Reading an antibody interface with a helix-turn-helix protein

The target is an HTH cro/C1-type domain-containing protein. Its site combines the N-terminal tail, a largely hydrophobic helical surface and neighbouring loops. The binder is an antibody Fv, numbered sequentially along each chain.

Target sequence: MMKSHPHPGELLREDVLLPLGIEVTDAAQRLGMSRTALSRVINGHAGISPDLAIRLERAGVSTARFWMALQTNYELSRAEQRGQPAVQRLQAA

Starting design: VH: QVQLVQSGAEVKKPGSSVKVSCKASGGSSVFMAISWVRQAPGQGLEYLGWIALNDGETKYNEKFKGRVTITADKSTSTAYMELSSLRSEDTAVYYCARTIVIFGEIISAFDYWGQGTMVTVSS VL: DVVMTQSPLSLPVTLGQPASISCRSSQSLLDSDGSTNLYWFQQRPGQSPRRLIYFVSKRDSGVPDRFSGSGSGTDFTLKISRVEAEDVGVYYCMQYRGNPLTFGQGTKLEIK

Folding the sequences together gives this model.
Amino acid sequence: MMKSHPHPGELLREDVLLPLGIEVTDAAQRLGMSRTALSRVINGHAGISPDLAIRLERAGVSTARFWMALQTNYELSRAEQRGQPAVQRLQAA
Amino acid sequence: QVQLVQSGAEVKKPGSSVKVSCKASGGSSVFMAISWVRQAPGQGLEYLGWIALNDGETKYNEKFKGRVTITADKSTSTAYMELSSLRSEDTAVYYCARTIVIFGEIISAFDYWGQGTMVTVSS
Amino acid sequence: DVVMTQSPLSLPVTLGQPASISCRSSQSLLDSDGSTNLYWFQQRPGQSPRRLIYFVSKRDSGVPDRFSGSGSGTDFTLKISRVEAEDVGVYYCMQYRGNPLTFGQGTKLEIK
């Protein structure tokens, strides 16, 4: 079974950092961020920011827009799972 | 943890085609590609090509040009390898293996393997 | 195509002794980003191949530390510091710097 909307930080860990054999400290240094900040992202405790998305693109890992789309899809999926109240149309019909 | 499960053994006649499936589970399909490798009895490993599960991008070993077609069904996370115009020397175990591809570039290869599918080509 | 040449092709080893397998590529495997796309695989009798070493010297998860990889450019080596019965099988080197991906011929390791 494949995840339909994986957390993008966990995807970064599982499908980029681990396969390349790059340790968190080294990756953080290359991405210009603290080890703690990157650790929170790759463990699913923080989202991929636009700044990180740009740095991933400059580091040669996909595009910033792709990472932001993954983040957006993840957040929308979670919001759908939480459920929404009854919403009335803003247009008369 | 990724698992790759392949379709069962096949016995084929020369000149026919075979289509082997490889279903992926675990992980994410976002950067996953499925590579195909074969091994004739008592011989080494030979690469056939790969397909990216997310967008269907393919790359082939030119040696098999015109005979190998690799496809995927994203909704089932399944890749297929079809080999046409079969000859006796195509008798081999066909493996699929996970490859990580980002923008057409392999960043890591063959960290998970399917169980193999024996294809026997005989009269 | 990048040709990968292994030696020896057959390697009988006494249990507990070291083993060394050589792999030579017809072209440098050093990429422009400084990485070297050289991998080693183990195939035990009757099983699918298993990746042992990636990027020349990095061990995959679960691979014993008696396995080590080294080398650069065109010359690479897989070493087993003390051969155990479970190490019987065929070992392959592989490159993916060039298309197509290519494997060495394999080295069959046996206990004598």
């Amino acid at each position: 079974m494949m995840k339909s909307h994986p957390h993008p930080g966990e995807l970064l860990r599982e499908d980029v950092l681990l396969p390349l054999g790059i340790e968190v400290t080294d990756a953080a240094q290359r991405l210009g961020m603290s080890r703690t900040a990157l650790s929170r992202v790759i463990n699913g405790h923080a989202g991929i920011s636009p700044d990180l998305a740009i740095r991933l693109e400059r580091a040669g890992v996909s595009t910033a827009r792709f990472w932001m789309a993954l983040q957006t899809n993840y957040e929308l999926s979670r919001a759908e799972q939480r459920g929404q109240p009854a919403v009335q149309r803003l247009q008369a019909a | 943890q990724v698992q790759l499960v392949q379709s069962g053994a096949e016995v084929k006649k020369p000149g026919s085609s075979v289509k082997v499936s490889c279903k992926a589970s675990g992980g994410s399909s976002v950067f996953m590609a499925i590579s195909w490798v074969r091994q004739a009895p008592g011989q080494g490993l030979e690469y056939l090509g790969w397909i990216a599960l997310n967008d269907g991008e393919t790359k082939y070993n030119e040696k098999f040009k015109g005979r190998v077609t690799i496809t995927a069904d994203k909704s089932t996370s399944t890749a297929y390898m079809e080999l046409s115009s079969l000859r006796s020397e195509d008798t081999a175990v066909y493996y699929c293996a996970r490859t990580i591809v980002i923008f057409g570039e392999i960043i890591s290869a063959f960290d998970y393997w399917g169980q193999g599918t024996m294809v026997t080509v005989s009269s | 195509d990048v040709v990968m040449t292994q030696s020896p092709l057959s390697l009988p080893v006494t249990l507990g002794q070291p083993a060394s397998i050589s792999c030579r590529s017809s072209q440098s495997l050093l990429d422009s980003d400084g990485s070297t796309n050289l991998y080693w695989f183990q195939q035990r009798p009757g099983q699918s191949p298993r990746r042992l070493i990636y990027f020349v010297s990095k061990r995959d998860s679960g691979v014993p530390d008696r396995f080590s990889g080294s080398g650069s450019g065109t010359d690479f080596t897989l070493k087993i510091s003390r051969v155990e019965a479970e190490d019987v099988g065929v070992y392959y080197c592989m490159q993916y710097r060039g298309n197509p991906l290519t494997f060495g011929q394999g080295t069959k390791l046996e206990i004598k």

All structures and outcomes here come from computation, not from laboratory measurement. Each mutant is built on the running best and compared with it.

What happens with heavy-chain F103→L and light-chain Y54→F, where the old rings touch target T63 and G21, respectively? The pair is predicted to improve binding and becomes the running best. Heavy-chain L103 and F31 now meet target S62, while light-chain F54 stays against G21. That contact apparently needs no hydroxyl, though either mutation could supply the gain.

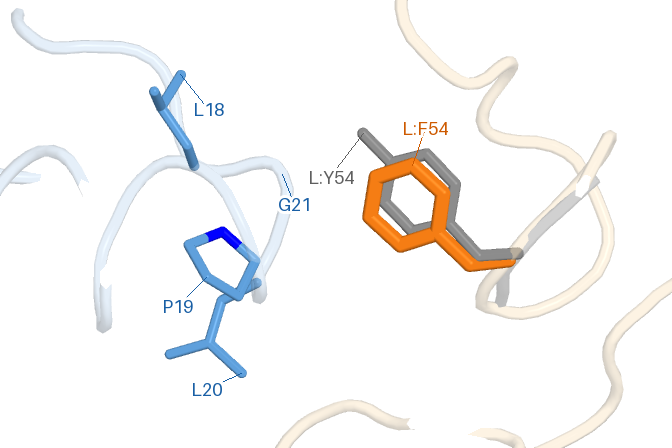
Light-chain Y54→F beside target L18, P19, L20 and G21, with the old side chain gray, the new one orange and target residues blue. In every panel, a dashed line is a polar contact in that particular model; the discussion ignores those that don't recur across predictions.

Heavy-chain N54 grazes target F66, and heavy-chain I102 rests against target V61 and S62. How do N54→M and I102→Q fare? Predicted binding is greatly reduced, and the running best stands. The mutant cannot be placed reliably on the target. Polar glutamine may suit the surface around V61 poorly, but its effect cannot be separated from the methionine's.

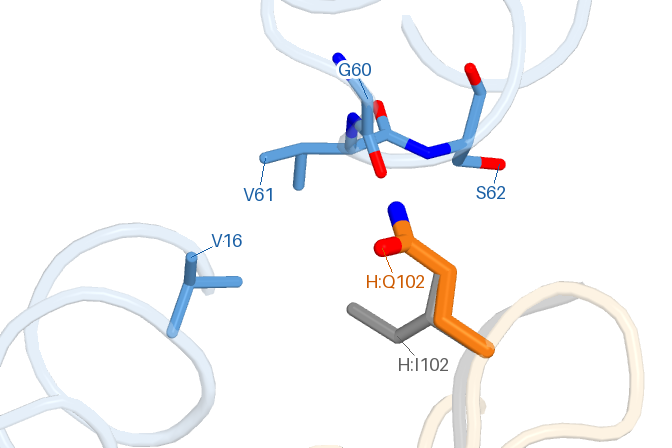
Heavy-chain I102→Q, laid onto the earlier design's pose, near target V16, G60, V61 and S62.

What of heavy-chain M32→N with light-chain F54→W, replacing side chains that touch target M2 and G21? These mutations are predicted to impair binding severely and are dropped. No dependable model of the complex emerges. Asparagine might give up a nonpolar contact between methionines, and tryptophan might be too bulky beside G21.

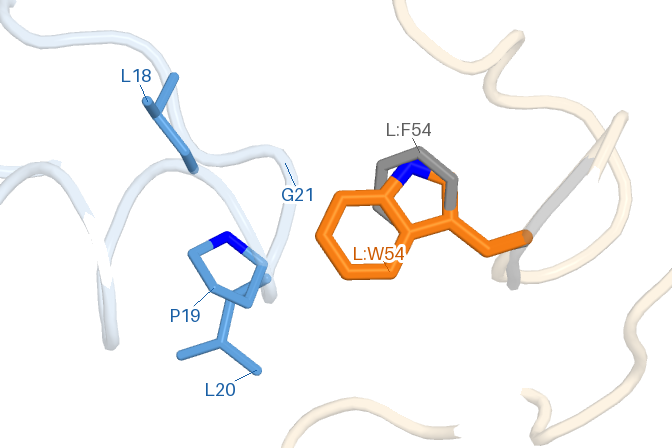
Light-chain F54→W, laid onto the earlier design's pose, beside target L18 through G21.

Heavy-chain S29 only brushes target M2, whereas heavy-chain S108 lies against target P19 and hydrogen-bonds to its backbone. What follows from S29→T and S108→D? The predicted effect is strongly negative, so neither is kept. The new contacts are uncertain, but aspartate normally cannot donate a hydrogen bond as serine does, and its charge may sit badly against proline.

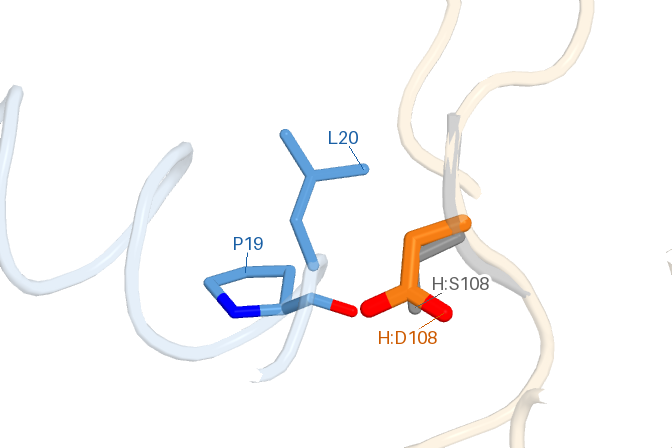
Heavy-chain S108→D, superposed on the earlier design's pose, with target P19 and L20.

Heavy-chain S28 lightly touches target M2, P6, L11 and D15, and heavy-chain L103 contacts target S62. Does shrinking both, with S28→G and L103→V, help or hurt? It is predicted to diminish binding sharply, leaving the running best in place. There is no trustworthy pose to explain why. Glycine may loosen the first heavy-chain loop, CDR-H1, or valine's branching near the backbone may disturb the third, CDR-H3.

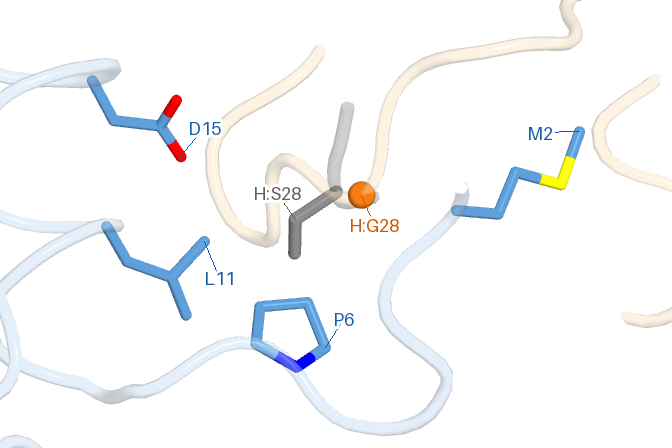
Heavy-chain S28→G among target M2, P6, L11 and D15.

Heavy-chain I107 sits against target L20, and light-chain F54 against the adjacent G21. How do the larger side chains of I107→F and F54→W do here? Predicted binding falls steeply, and the mutant is set aside. Its placement is unresolved, though crowding is plausible. Both mutants carrying this tryptophan fare badly, which casts suspicion on it without isolating it.

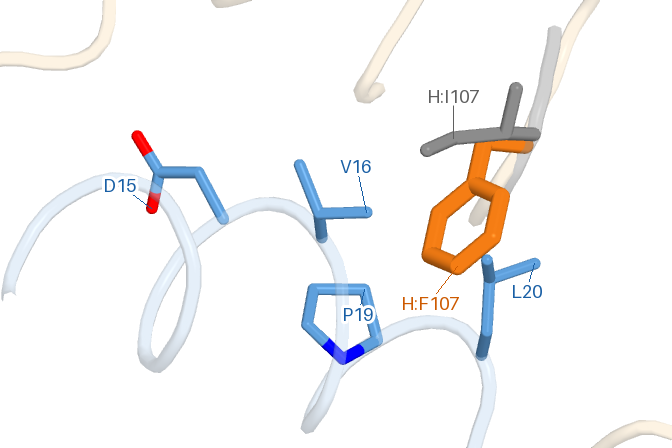
Heavy-chain I107→F, laid onto the earlier design's pose, near target D15, V16, P19 and L20.

Heavy-chain V30 nestles among target L11, F66 and L70, while heavy-chain N54 skims F66. What do V30→M and N54→Y bring? Predicted binding is reduced, and neither mutation carries forward. Methionine reaches the same residues as valine, tyrosine finds no lasting partner, and heavy-chain F31 adds a contact with target D15. These contacts do not readily explain the decline.

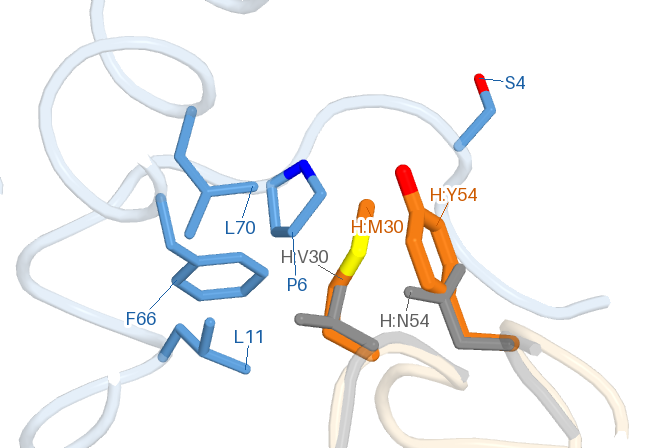
Heavy-chain V30→M and N54→Y with target S4, P6, L11, F66 and L70.

Heavy-chain G26 shares a backbone hydrogen bond with target M1, and heavy-chain I107 touches target L20. What comes of G26→A and I107→L? They are predicted to impair binding greatly and are discarded. Leucine reaches target V16 as well as L20, and heavy-chain S29 gains a hydrogen bond to target D15. However, the backbone bonds from heavy-chain positions 26 and 27 to target M1 and K3 vanish, as do the contacts of heavy-chain V30 with L70 and F31 with V16. CDR-H1 may need glycine's flexibility to lie along the tail.

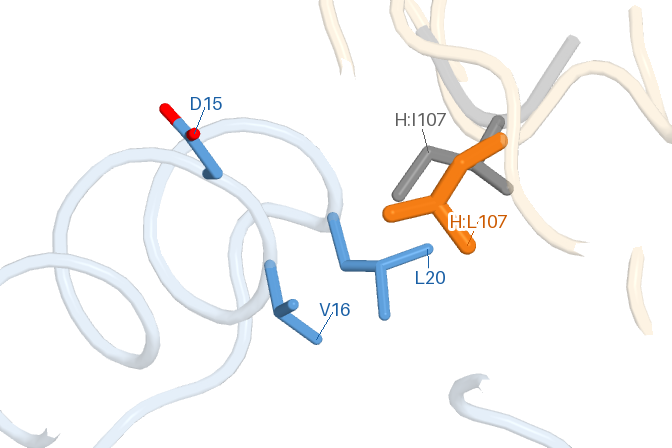
Heavy-chain I107→L beside target D15, V16 and L20.

How about heavy-chain S29→I with light-chain F55→K, where the serine grazes target M2 and the phenylalanine leans on target L20? This pair is predicted to boost binding, and both join the running best. Isoleucine settles against M2 and lysine keeps the L20 contact, although heavy-chain F31 leaves target V16 and S62, and heavy-chain S108 loses its hydrogen bond to P19. Better nonpolar cover of M2 may contribute, while lysine's hydrocarbon stem probably stands in for the ring.

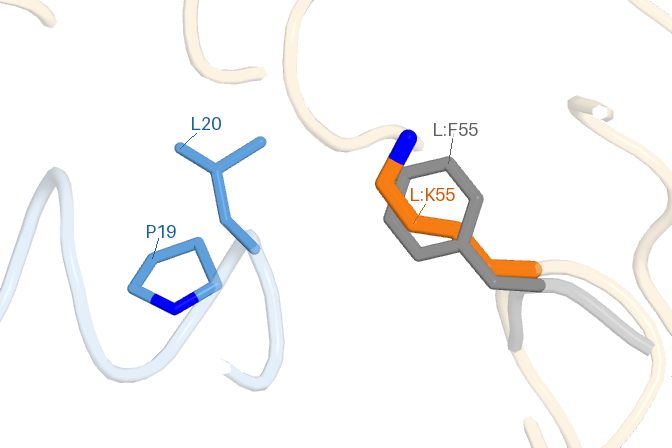
Light-chain F55→K next to target P19 and L20.

In CDR-H3, heavy-chain I100 lies against target D15 and P19, and heavy-chain L103 against target S62. Where do I100→H and L103→G lead? Predicted binding is improved, making this mutant the running best. Histidine keeps both contacts and adds a hydrogen bond to D15, glycine has no stable contact, and heavy-chain F31 regains target V16. A polar partner for the aspartate is a likely benefit, though glycine could also relax the loop.

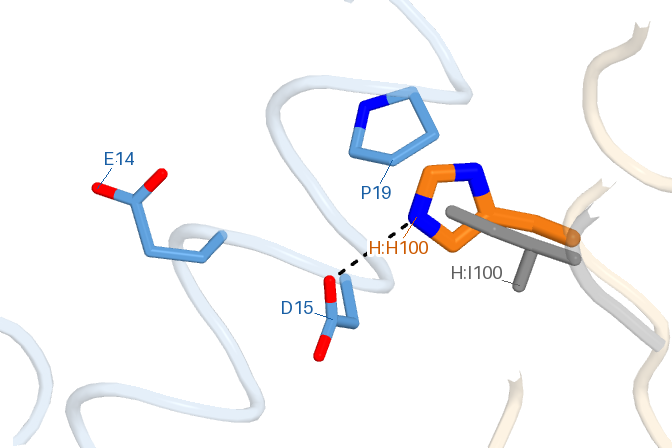
Heavy-chain I100→H with target E14, D15 and P19.

Heavy-chain H100 now hydrogen-bonds to target D15 and touches P19, while light-chain F54 covers target G21. What is the effect of H100→V with the reversion F54→Y? The predicted effect is large and negative, so the running best holds. Tyrosine still meets G21, but valine touches only D15, with no hydrogen bond, and heavy-chain F31 loses target V16. The contacts point toward position 100, without clearing the tyrosine.

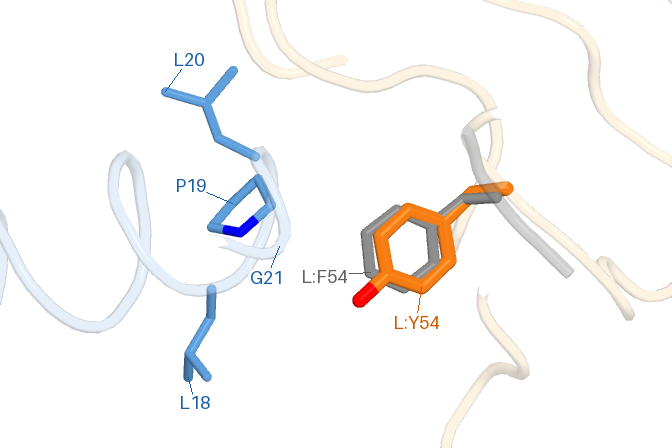
Light-chain F54→Y beside target L18, P19, L20 and G21.

Heavy-chain G27 bonds backbone to backbone with target K3, and heavy-chain V30 contacts target L11, F66 and L70. How does the interface respond to G27→Q and V30→D? Predicted binding is much reduced, and both are rejected. Glutamine merely brushes target E14 and D15, and aspartate loses L70. The backbone bonds to M1 and K3 disappear, along with the contacts of heavy-chain M32 and S77 with target M2. A charge in the hydrophobic patch, a less flexible loop, or both may pull CDR-H1 from the tail.

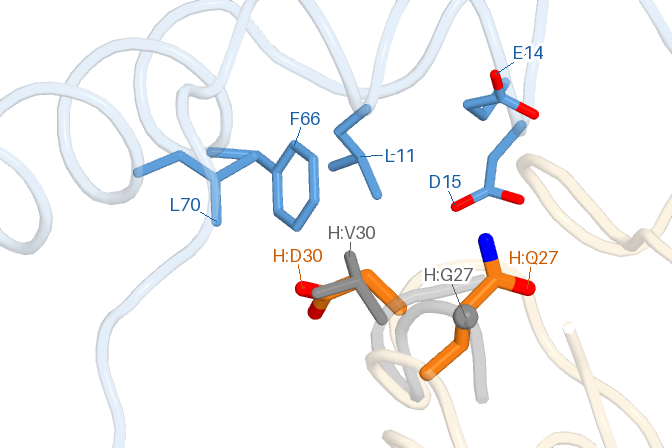
Heavy-chain V30→D and G27→Q near target L11, E14, D15, F66 and L70.

What if heavy-chain H100→V comes with light-chain K58→N, replacing residues that hydrogen-bond to target D15 and the backbone of G21? The combination is predicted to diminish binding greatly and is not retained. Both bonds go: valine still touches D15, but the shorter asparagine hardly reaches G21. Heavy-chain I29 gains contact with target M2 while F31 again loses V16. The missing polar contacts probably matter, though their shares are unknown.

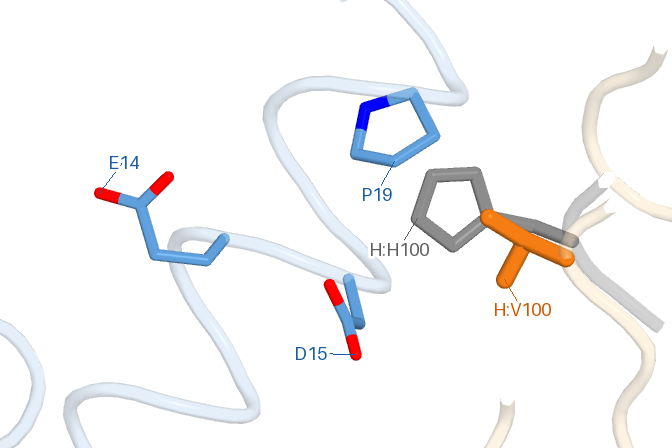
Heavy-chain H100→V beside target E14, D15 and P19.

Heavy-chain M32 touches target M2, and heavy-chain S108 touches target P19. Which way do M32→T and S108→I move the prediction? They are predicted to impair binding heavily, and the running best is unchanged. Both contacts persist, heavy-chain A24 and I29 gain contact with M2, and heavy-chain S28 bonds to the backbone of target K3. Yet heavy-chain H100 loses its hydrogen bond to D15, which may outweigh those additions.

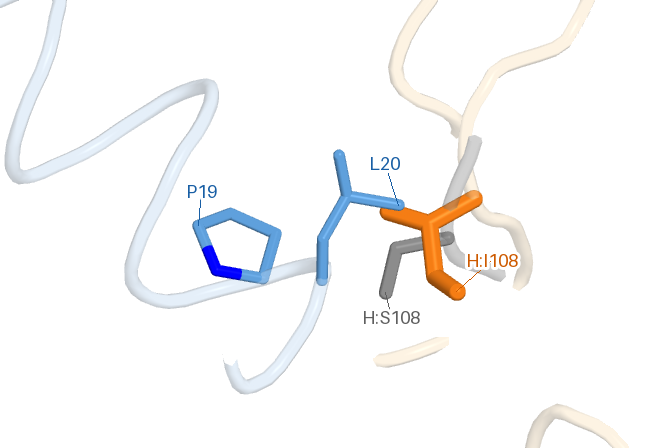
Heavy-chain S108→I with target P19 and L20.

Heavy-chain G26 bonds to the backbone of target M1, and heavy-chain F31 sits among target L11, V16, F66 and W67. What do G26→R and F31→R do? Predicted binding drops sharply, so neither is adopted. No reliable arrangement of the complex results. Arginine would plausibly bury a charge in a hydrophobic pocket at position 31 and restrict the backbone at position 26.

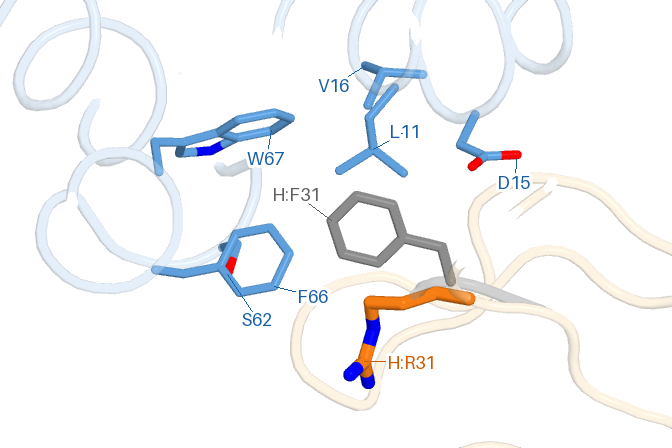
Heavy-chain F31→R among target L11, D15, V16, S62, F66 and W67.

The overall best carries heavy-chain S29→I, I100→H and F103→G (by way of leucine), with light-chain Y54→F and F55→K. Its predicted binding is far better than that of the starting design, and its interface is modelled with confidence.

Final design: VH: QVQLVQSGAEVKKPGSSVKVSCKASGGSIVFMAISWVRQAPGQGLEYLGWIALNDGETKYNEKFKGRVTITADKSTSTAYMELSSLRSEDTAVYYCARTHVIGGEIISAFDYWGQGTMVTVSS VL: DVVMTQSPLSLPVTLGQPASISCRSSQSLLDSDGSTNLYWFQQRPGQSPRRLIFKVSKRDSGVPDRFSGSGSGTDFTLKISRVEAEDVGVYYCMQYRGNPLTFGQGTKLEIK

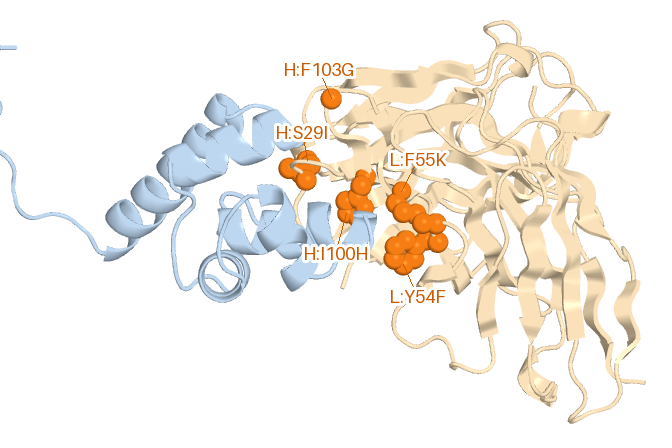
The whole final complex, with the target pale blue, the binder pale orange and side chains that differ from the start as orange spheres.

The predictions favor a binder that covers the target's hydrophobic helical surface with nonpolar side chains: compact heavy-chain V30 against L11, F66 and L70, and aromatic F31 against L11, V16, F66 and W67. Along the tail, they favor heavy-chain glycines 26 and 27 for backbone bonds to target M1 and K3, with nonpolar heavy-chain M32 and I29 near M2.

In CDR-H3, the preferred pattern is a hydrogen-bonding histidine at heavy-chain 100 facing target D15, isoleucine at 102 against V61 and S62, isoleucine at 107 against L20, and a small serine at 108 beside P19. Position 103 can do without a side chain. Light-chain F54 and K55 cover target G21 and L20, and light-chain K58 reaches the G21 backbone.

Because the mutations come in pairs, advice on any single position is an inference. With that limit, the predictions argue against charge at heavy-chain 30 or 31, replacing the glycines along the tail, tryptophan at light-chain 54, and giving up the hydrogen bond to target D15, even in exchange for more contacts elsewhere.